Engineer: The target is a 4Fe-4S ferredoxin-type domain-containing protein from Eubacteriales. The site is a largely nonpolar patch formed mostly by helices and loops.

The target sequence: MRKLYFIPERCNGCLACEQVCRQKQSKTQSLFNSKAETPLAKPQIRVSGADGRYSVSVCQNCVHAACVEACMAGALSYSEAGHVSHDAKQCVSCYMCVMVCPFAAIAPQLTTGKAGKCQLCLDEEQPPCMIACSRKALFFGTAAEYEKEIEGDRLCIM

The starting design, a 65-residue minibinder: GPYERIKRVRKRPPKNMSLKKLKRLLKLAERRLKEEPDDEMRRHNYRMIKIFYEYFKKYGVRYNQ

The predicted pose of the binder on its target:
Amino acid sequence: MRKLYFIPERCNGCLACEQVCRQKQSKTQSLFNSKAETPLAKPQIRVSGADGRYSVSVCQNCVHAACVEACMAGALSYSEAGHVSHDAKQCVSCYMCVMVCPFAAIAPQLTTGKAGKCQLCLDEEQPPCMIACSRKALFFGTAAEYEKEIEGDRLCIM
Amino acid sequence: GPYERIKRVRKRPPKNMSLKKLKRLLKLAERRLKEEPDDEMRRHNYRMIKIFYEYFKKYGVRYNQ
Repeated sequence: MRKLYFIPERCNGCLACEQVCRQKQSKTQSLFNSKAETPLAKPQIRVSGADGRYSVSVCQNCVHAACVEACMAGALSYSEAGHVSHDAKQCVSCYMCVMVCPFAAIAPQLTTGKAGKCQLCLDEEQPPCMIACSRKALFFGTAAEYEKEIEGDRLCIM
Repeated sequence: GPYERIKRVRKRPPKNMSLKKLKRLLKLAERRLKEEPDDEMRRHNYRMIKIFYEYFKKYGVRYNQ
């Protein structure tokens, strides 16, 4: 199963990933017009931290997802590929999923009035947030591919 | 409306939902609201789960234990 991984040592906090994600989530899907929307679209990947120590809040596609178990409407479920999927049409906006997510990866999406989370932009060839990251701090792939990607980072301490 | 969505969920509840799970979620929502009583999100969580719990308790949710 392919997931989005974050490599904190590479992140410089520029927020390019948030900006393209917000643009993707917006009604206009334009950089200029998305900043003028009321309410603003919420990015589904969110960076926090300062001074070279950064983290992200993004869906981890848990095997036993607390958000799926908490969803009273069946809007959250597992796809055939094993990803956690959210169907806004079924969502009743109770936000129990926001309460139970251990990664703070789910939040109200004000443009829809429903819960929102990263769904990996599977309609794209690659996630725009990964493409936008000049530091290559975001990696989309399998766990094995991810381990190979960070192998050199671990060896640099020598 | 909200009550129409509640009635729909009652007729076809999620496979993994039960009154026991709804009660646990209600207790969690109560605890979180007690910690920050003025938090509008926590108040909303509590109101929604309480409405769902009381409705399904009265009219039934699938009882496969």

How do they meet?

Analyst: The binder's three helices and one of its loops cover a surface that includes the target's M72, V92, Y95, M96 and M99. All structures and binding outcomes here are computational estimates, and none has been measured. Each design modifies the incumbent, the best so far.

Engineer: What does P14E do, in the binder's loop after the first helix?

Analyst: It gives a far poorer predicted binder. Proline rests against the target's M72, A73 and G74, whereas the glutamate design has no reliable placement. A charge may be unwelcome on that nonpolar surface. The start remains the incumbent.

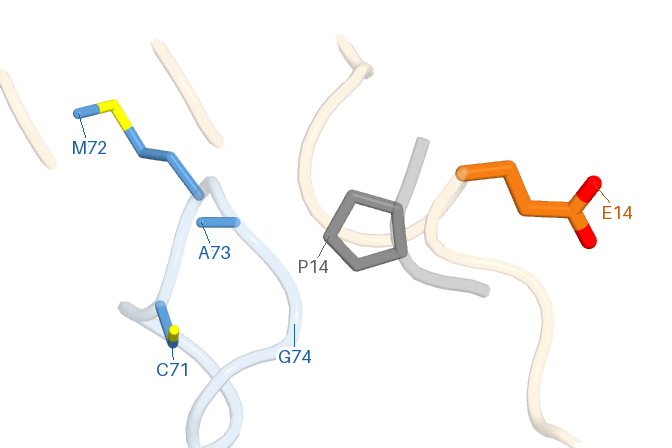
P14E overlaid on the earlier pose, with the old side chain gray, the new one orange and target residues C71 to G74 blue. Only one of the repeated predictions is pictured each time, with dashes for its possible hydrogen bonds; a bond that most other predictions lack is treated as absent in the text.

Engineer: And N16K, in the same loop?

Analyst: Predicted affinity is much lower, so the edit is dropped. Asparagine only grazes the target's V68 and E69, and with lysine the binding arrangement becomes uncertain. Such faint contacts don't explain the loss.

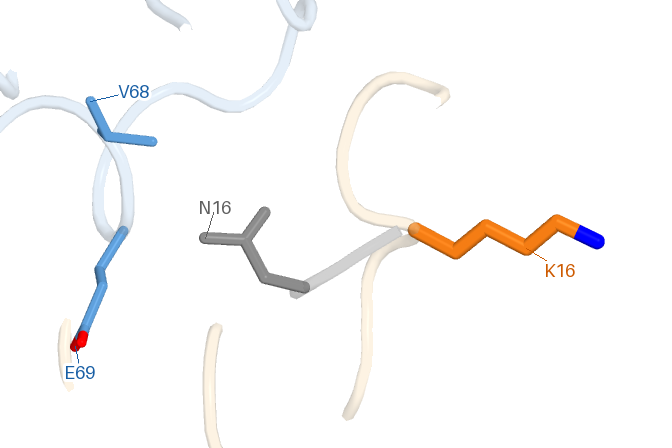
N16K overlaid on the earlier pose, beside target V68 and E69.

Engineer: What about I49M, in the third helix?

Analyst: This is a better predicted binder and becomes the incumbent. Isoleucine touches the target's M72 and M96, while methionine settles against M96. Binder N45 also reaches target M99, and binder R5 is no longer near the like-charged target K114. The flexible, unbranched side chain may let the helix seat more comfortably.

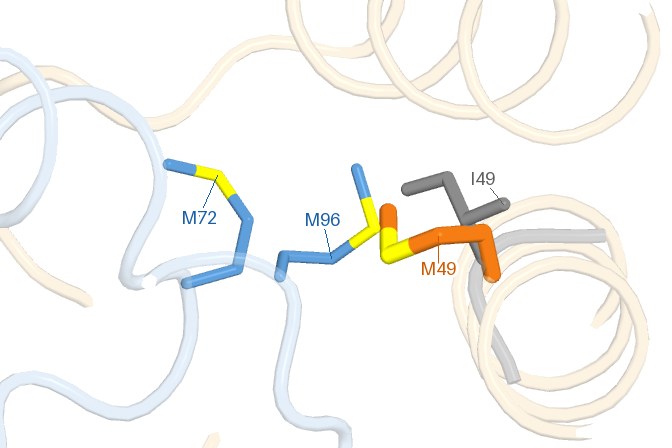
I49M with target M72 and M96.

Engineer: How does L28I fare, in the second helix?

Analyst: It is less likely to bind, by the model, so leucine stays. Both side chains meet target M99, leaving the difference unexplained by contacts. Isoleucine branches next to the backbone, which may suit the helix less well.

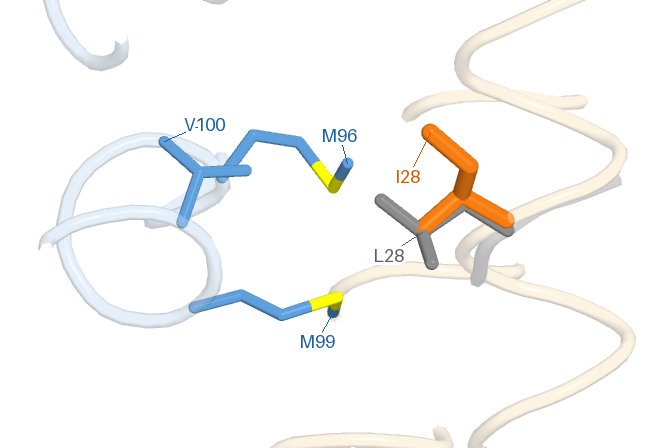
L28I near target M96, M99 and V100.

Engineer: And L25P, a turn earlier?

Analyst: Predicted affinity falls sharply, and the incumbent stands. Leucine lies against the target's A70 and M96, but no dependable complex emerges with proline. It lacks the backbone hydrogen that helices bond through, so it probably distorts the helix as well as removing packing.

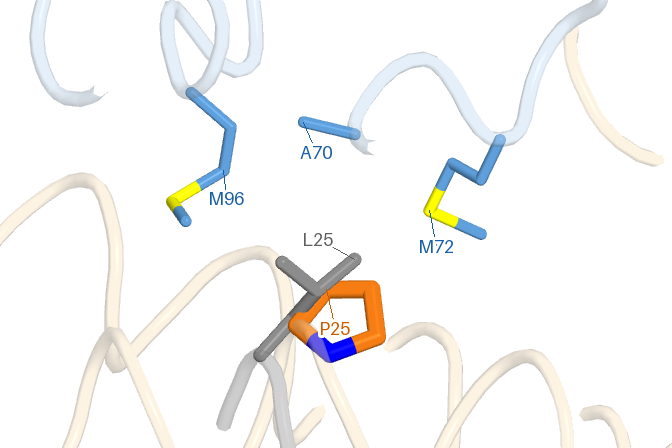
L25P with target A70, M72 and M96.

Engineer: What happens with M41E, in the third helix?

Analyst: That design is a much poorer predicted binder and is set aside. Methionine contacts the target's Y95 and P108, while the glutamate version cannot be placed with confidence. Burying a charge against those rings would plausibly be costly.

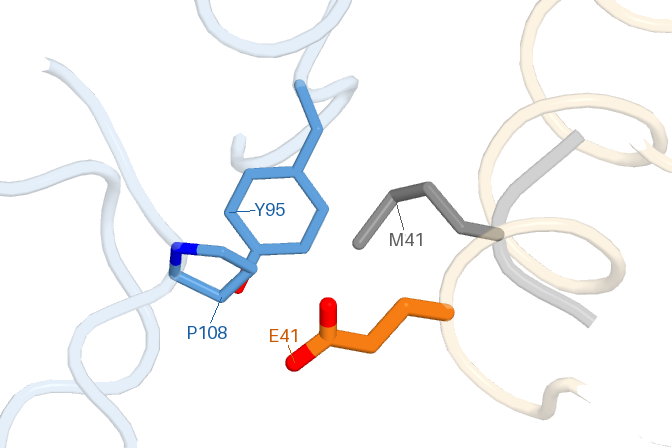
M41E beside target Y95 and P108.

Engineer: What of K21M, in the second helix?

Analyst: By the model, binding is far less likely, so lysine stays. Either side chain only brushes target E69. Losing a positive charge near that acid could matter, though the contacts alone don't account for so large a drop.

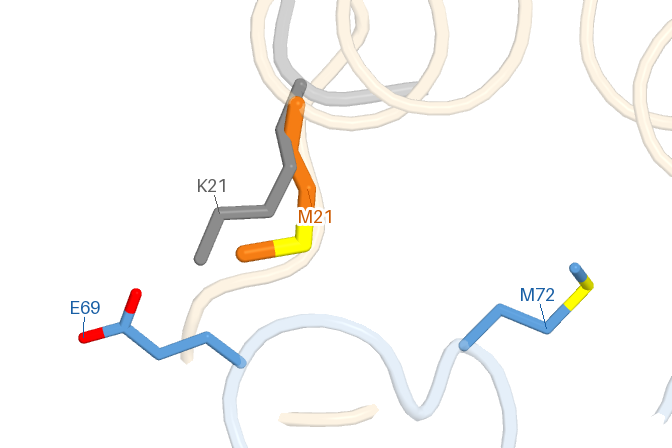
K21M near target E69 and M72.

Engineer: And R42Y, in the third helix?

Analyst: Predicted affinity is higher, and the incumbent now carries I49M+R42Y. Arginine has no consistent partner, whereas tyrosine lies against target M99. Binder M41 gains the target's V98 and M99, binder L28 shifts from target M99 to M96, and binder N45 loses its hydrogen bond to the backbone of target Y95. Aromatic rings pair well with methionine, and the added packing seems to outweigh that loss.

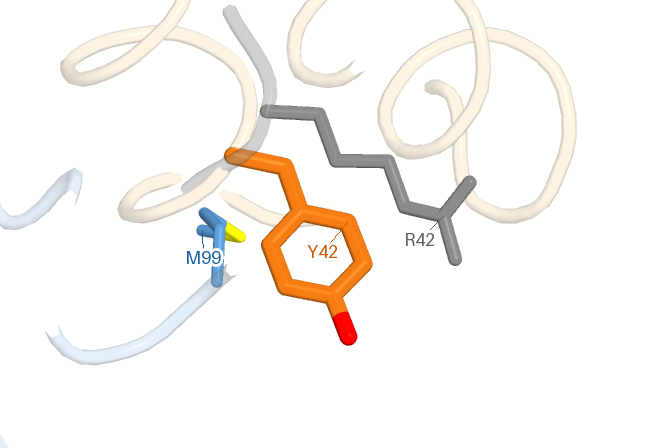
R42Y with target M99.

Engineer: Back in the loop, what does P14Q do?

Analyst: Predicted affinity is about the same, so proline is retained. In this incumbent it touches target M72. Glutamine keeps that contact, hydrogen bonds to the backbone of target V68 and C71, and bonds backbone to backbone with M72. Those bonds may merely repay the cost of shedding water and loosening the loop. Proline is evidently replaceable, which suggests that charge is the trouble with P14E.

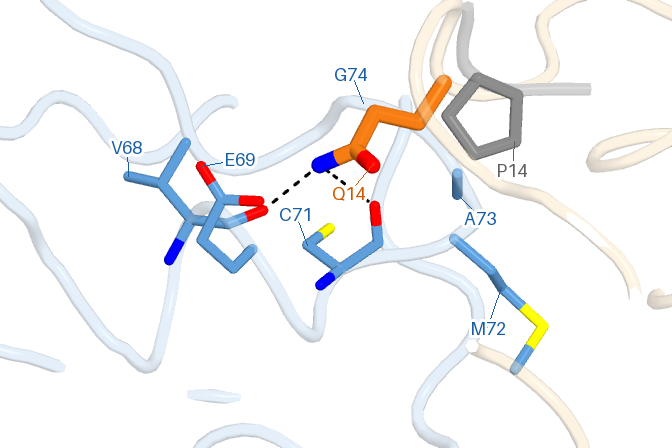
P14Q among target residues including V68, C71 and M72.

Engineer: How about V9F+K21L, in the first and second helices?

Analyst: Together they make a poorer predicted binder, and neither is kept. Valine touches the target's M72, A73 and V92, but phenylalanine retains only A73. Binder K21 by now forms a salt bridge with target E69, which leucine only skims. Binder F52 does gain target C94. Either edit could be responsible, although both replacements of K21 are consistent with a useful charge there.

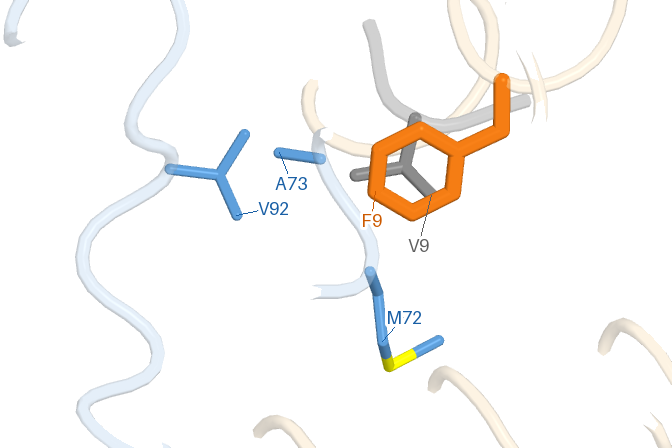
V9F with target M72, A73 and V92.

Engineer: What does M41S give?

Analyst: Lower predicted affinity, leaving the incumbent in place. Methionine spans the target's Y95, V98 and M99, while serine scarcely reaches Y95, M99 and P108. Binder N45 picks up target Y95, but serine appears too small and polar to cover this patch.

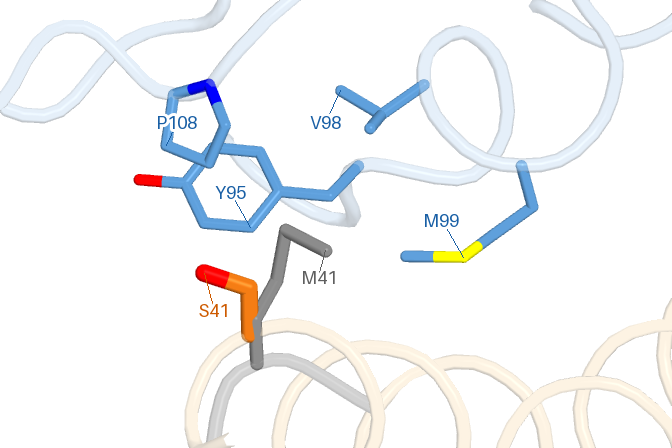
M41S facing target Y95, V98, M99 and P108.

Engineer: And P13L+M41L, in the loop and third helix?

Analyst: This design is more likely to bind, by the model, and both edits join the incumbent. Binder P13 makes no lasting contact, whereas L13 reaches target M72. Binder L41 keeps the target's Y95 and M99 and exchanges V98 for P108. Binder M49 gives up a contact it has acquired with target M72. Both leucines offer nonpolar surface to nonpolar partners, but their contributions can't be separated here.

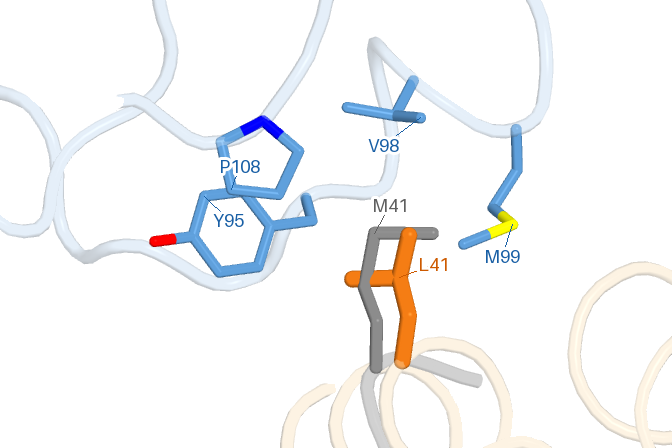
M41L with target Y95, V98, M99 and P108.

Engineer: How does L25I compare, in the second helix?

Analyst: It is a far poorer predicted binder and is discarded. Leucine bridges the target's A70 and M96, while isoleucine holds only M96. Binder L22 loses target M72 and binder A29 loses target M96, although binder M49 regains M72. Taken with L25P, this suggests the position needs leucine's shape and ease in a helix, beyond simply being nonpolar.

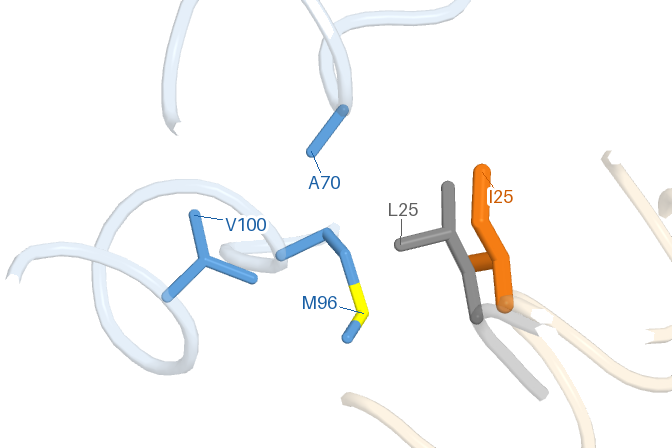
L25I near target A70, M96 and V100.

Engineer: And A29L, a turn further along?

Analyst: Modelled affinity drops steeply, so alanine stays. Its methyl group nestles against target M96, and with leucine no convincing bound arrangement appears. There is probably too little room for a larger side chain.

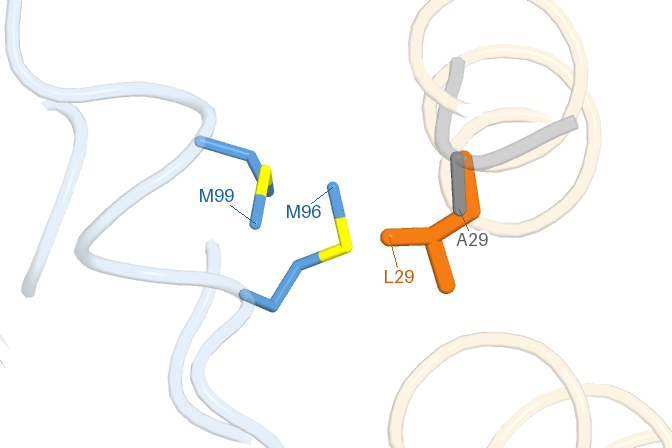
A29L overlaid on the earlier pose, beside target M96 and M99.

Engineer: What about L41F?

Analyst: The model rates it less likely to bind, and leucine is kept. Phenylalanine meets the same target residues, Y95, M99 and P108, but binder N45 loses touch with target M96. The bulky ring may nudge the helix out of its fit.

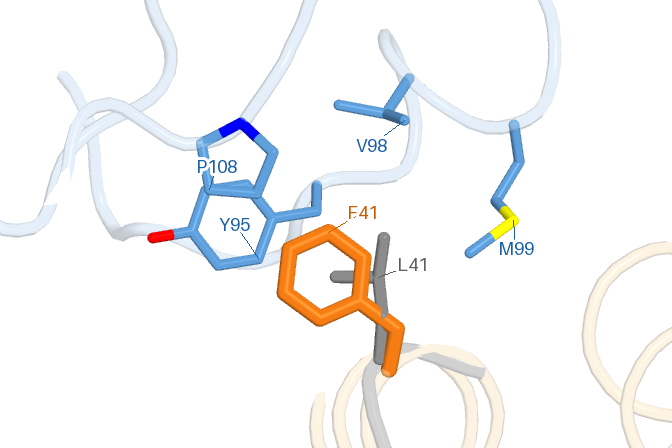
L41F with target Y95, V98, M99 and P108.

Engineer: What does L13N do, in the loop?

Analyst: It lowers predicted affinity, so the incumbent holds. Leucine leans on target M72, while asparagine finds no stable partner. Binder A29 also loses target M96, though binder M49 recovers target M72. This suggests that L13's nonpolar contact is useful in its own right.

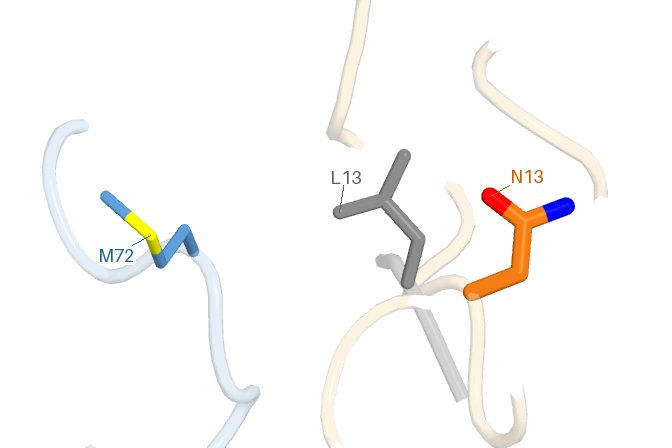
L13N beside target M72.

Engineer: And L22S, in the second helix?

Analyst: The result is a much poorer predicted binder, and leucine remains. It sits against target M72, which serine hardly reaches. Binder V9 and L13 lose M72 too, and binder A29 loses target M96, despite binder M49 regaining M72. L22 may therefore help organize the surrounding nonpolar cluster.

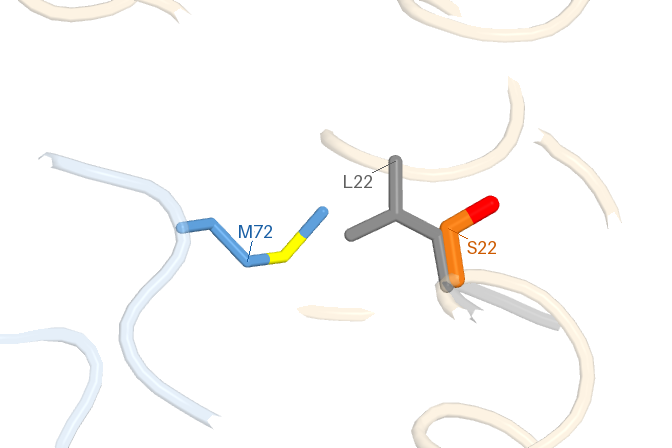
L22S near target M72.

Engineer: Which design is best overall?

Analyst: The one carrying P13L+M41L+R42Y+I49M. It is a far better predicted binder than the start, and its interface is modelled with confidence.

Its sequence: GPYERIKRVRKRLPKNMSLKKLKRLLKLAERRLKEEPDDELYRHNYRMMKIFYEYFKKYGVRYNQ

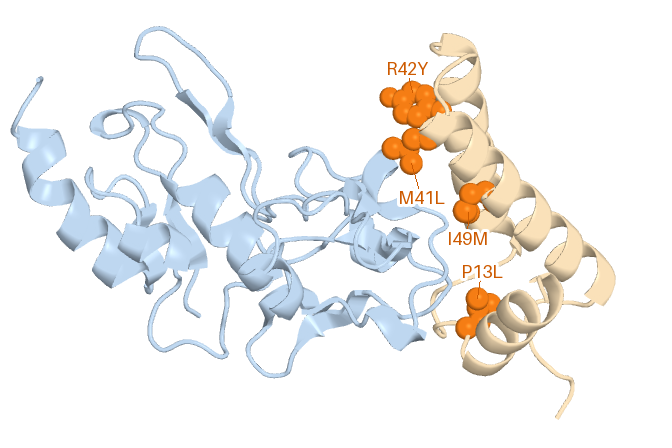
The whole final complex, with the target pale blue, the binder pale orange and the side chains changed from the start as orange spheres.

Engineer: What does this target want from a binder?

Analyst: The predictions favor closely fitted nonpolar side chains around the target's methionines. Binder V9, L13, P14, M17, L22 and F52 surround target M72. Binder L25, L28, A29 and M49 cover target M96, with leucine preferred at 25 and 28, small alanine at 29 and flexible methionine at 49. Near target Y95 and M99, they favor a medium-sized nonpolar residue at binder position 41 and tyrosine at 42.

Polar contacts complete the modelled interface. Binder N16 and K21 engage target E69 and appear worth keeping. Binder R8, R32, H44 and N45 hydrogen bond to the target's backbone, though no edit tests them.

The predictions disfavor negative charge at binder positions 14 and 41, small polar replacements at 13, 22 and 41, extra bulk at 29 and 41, proline at 25, and isoleucine at 25 or 28.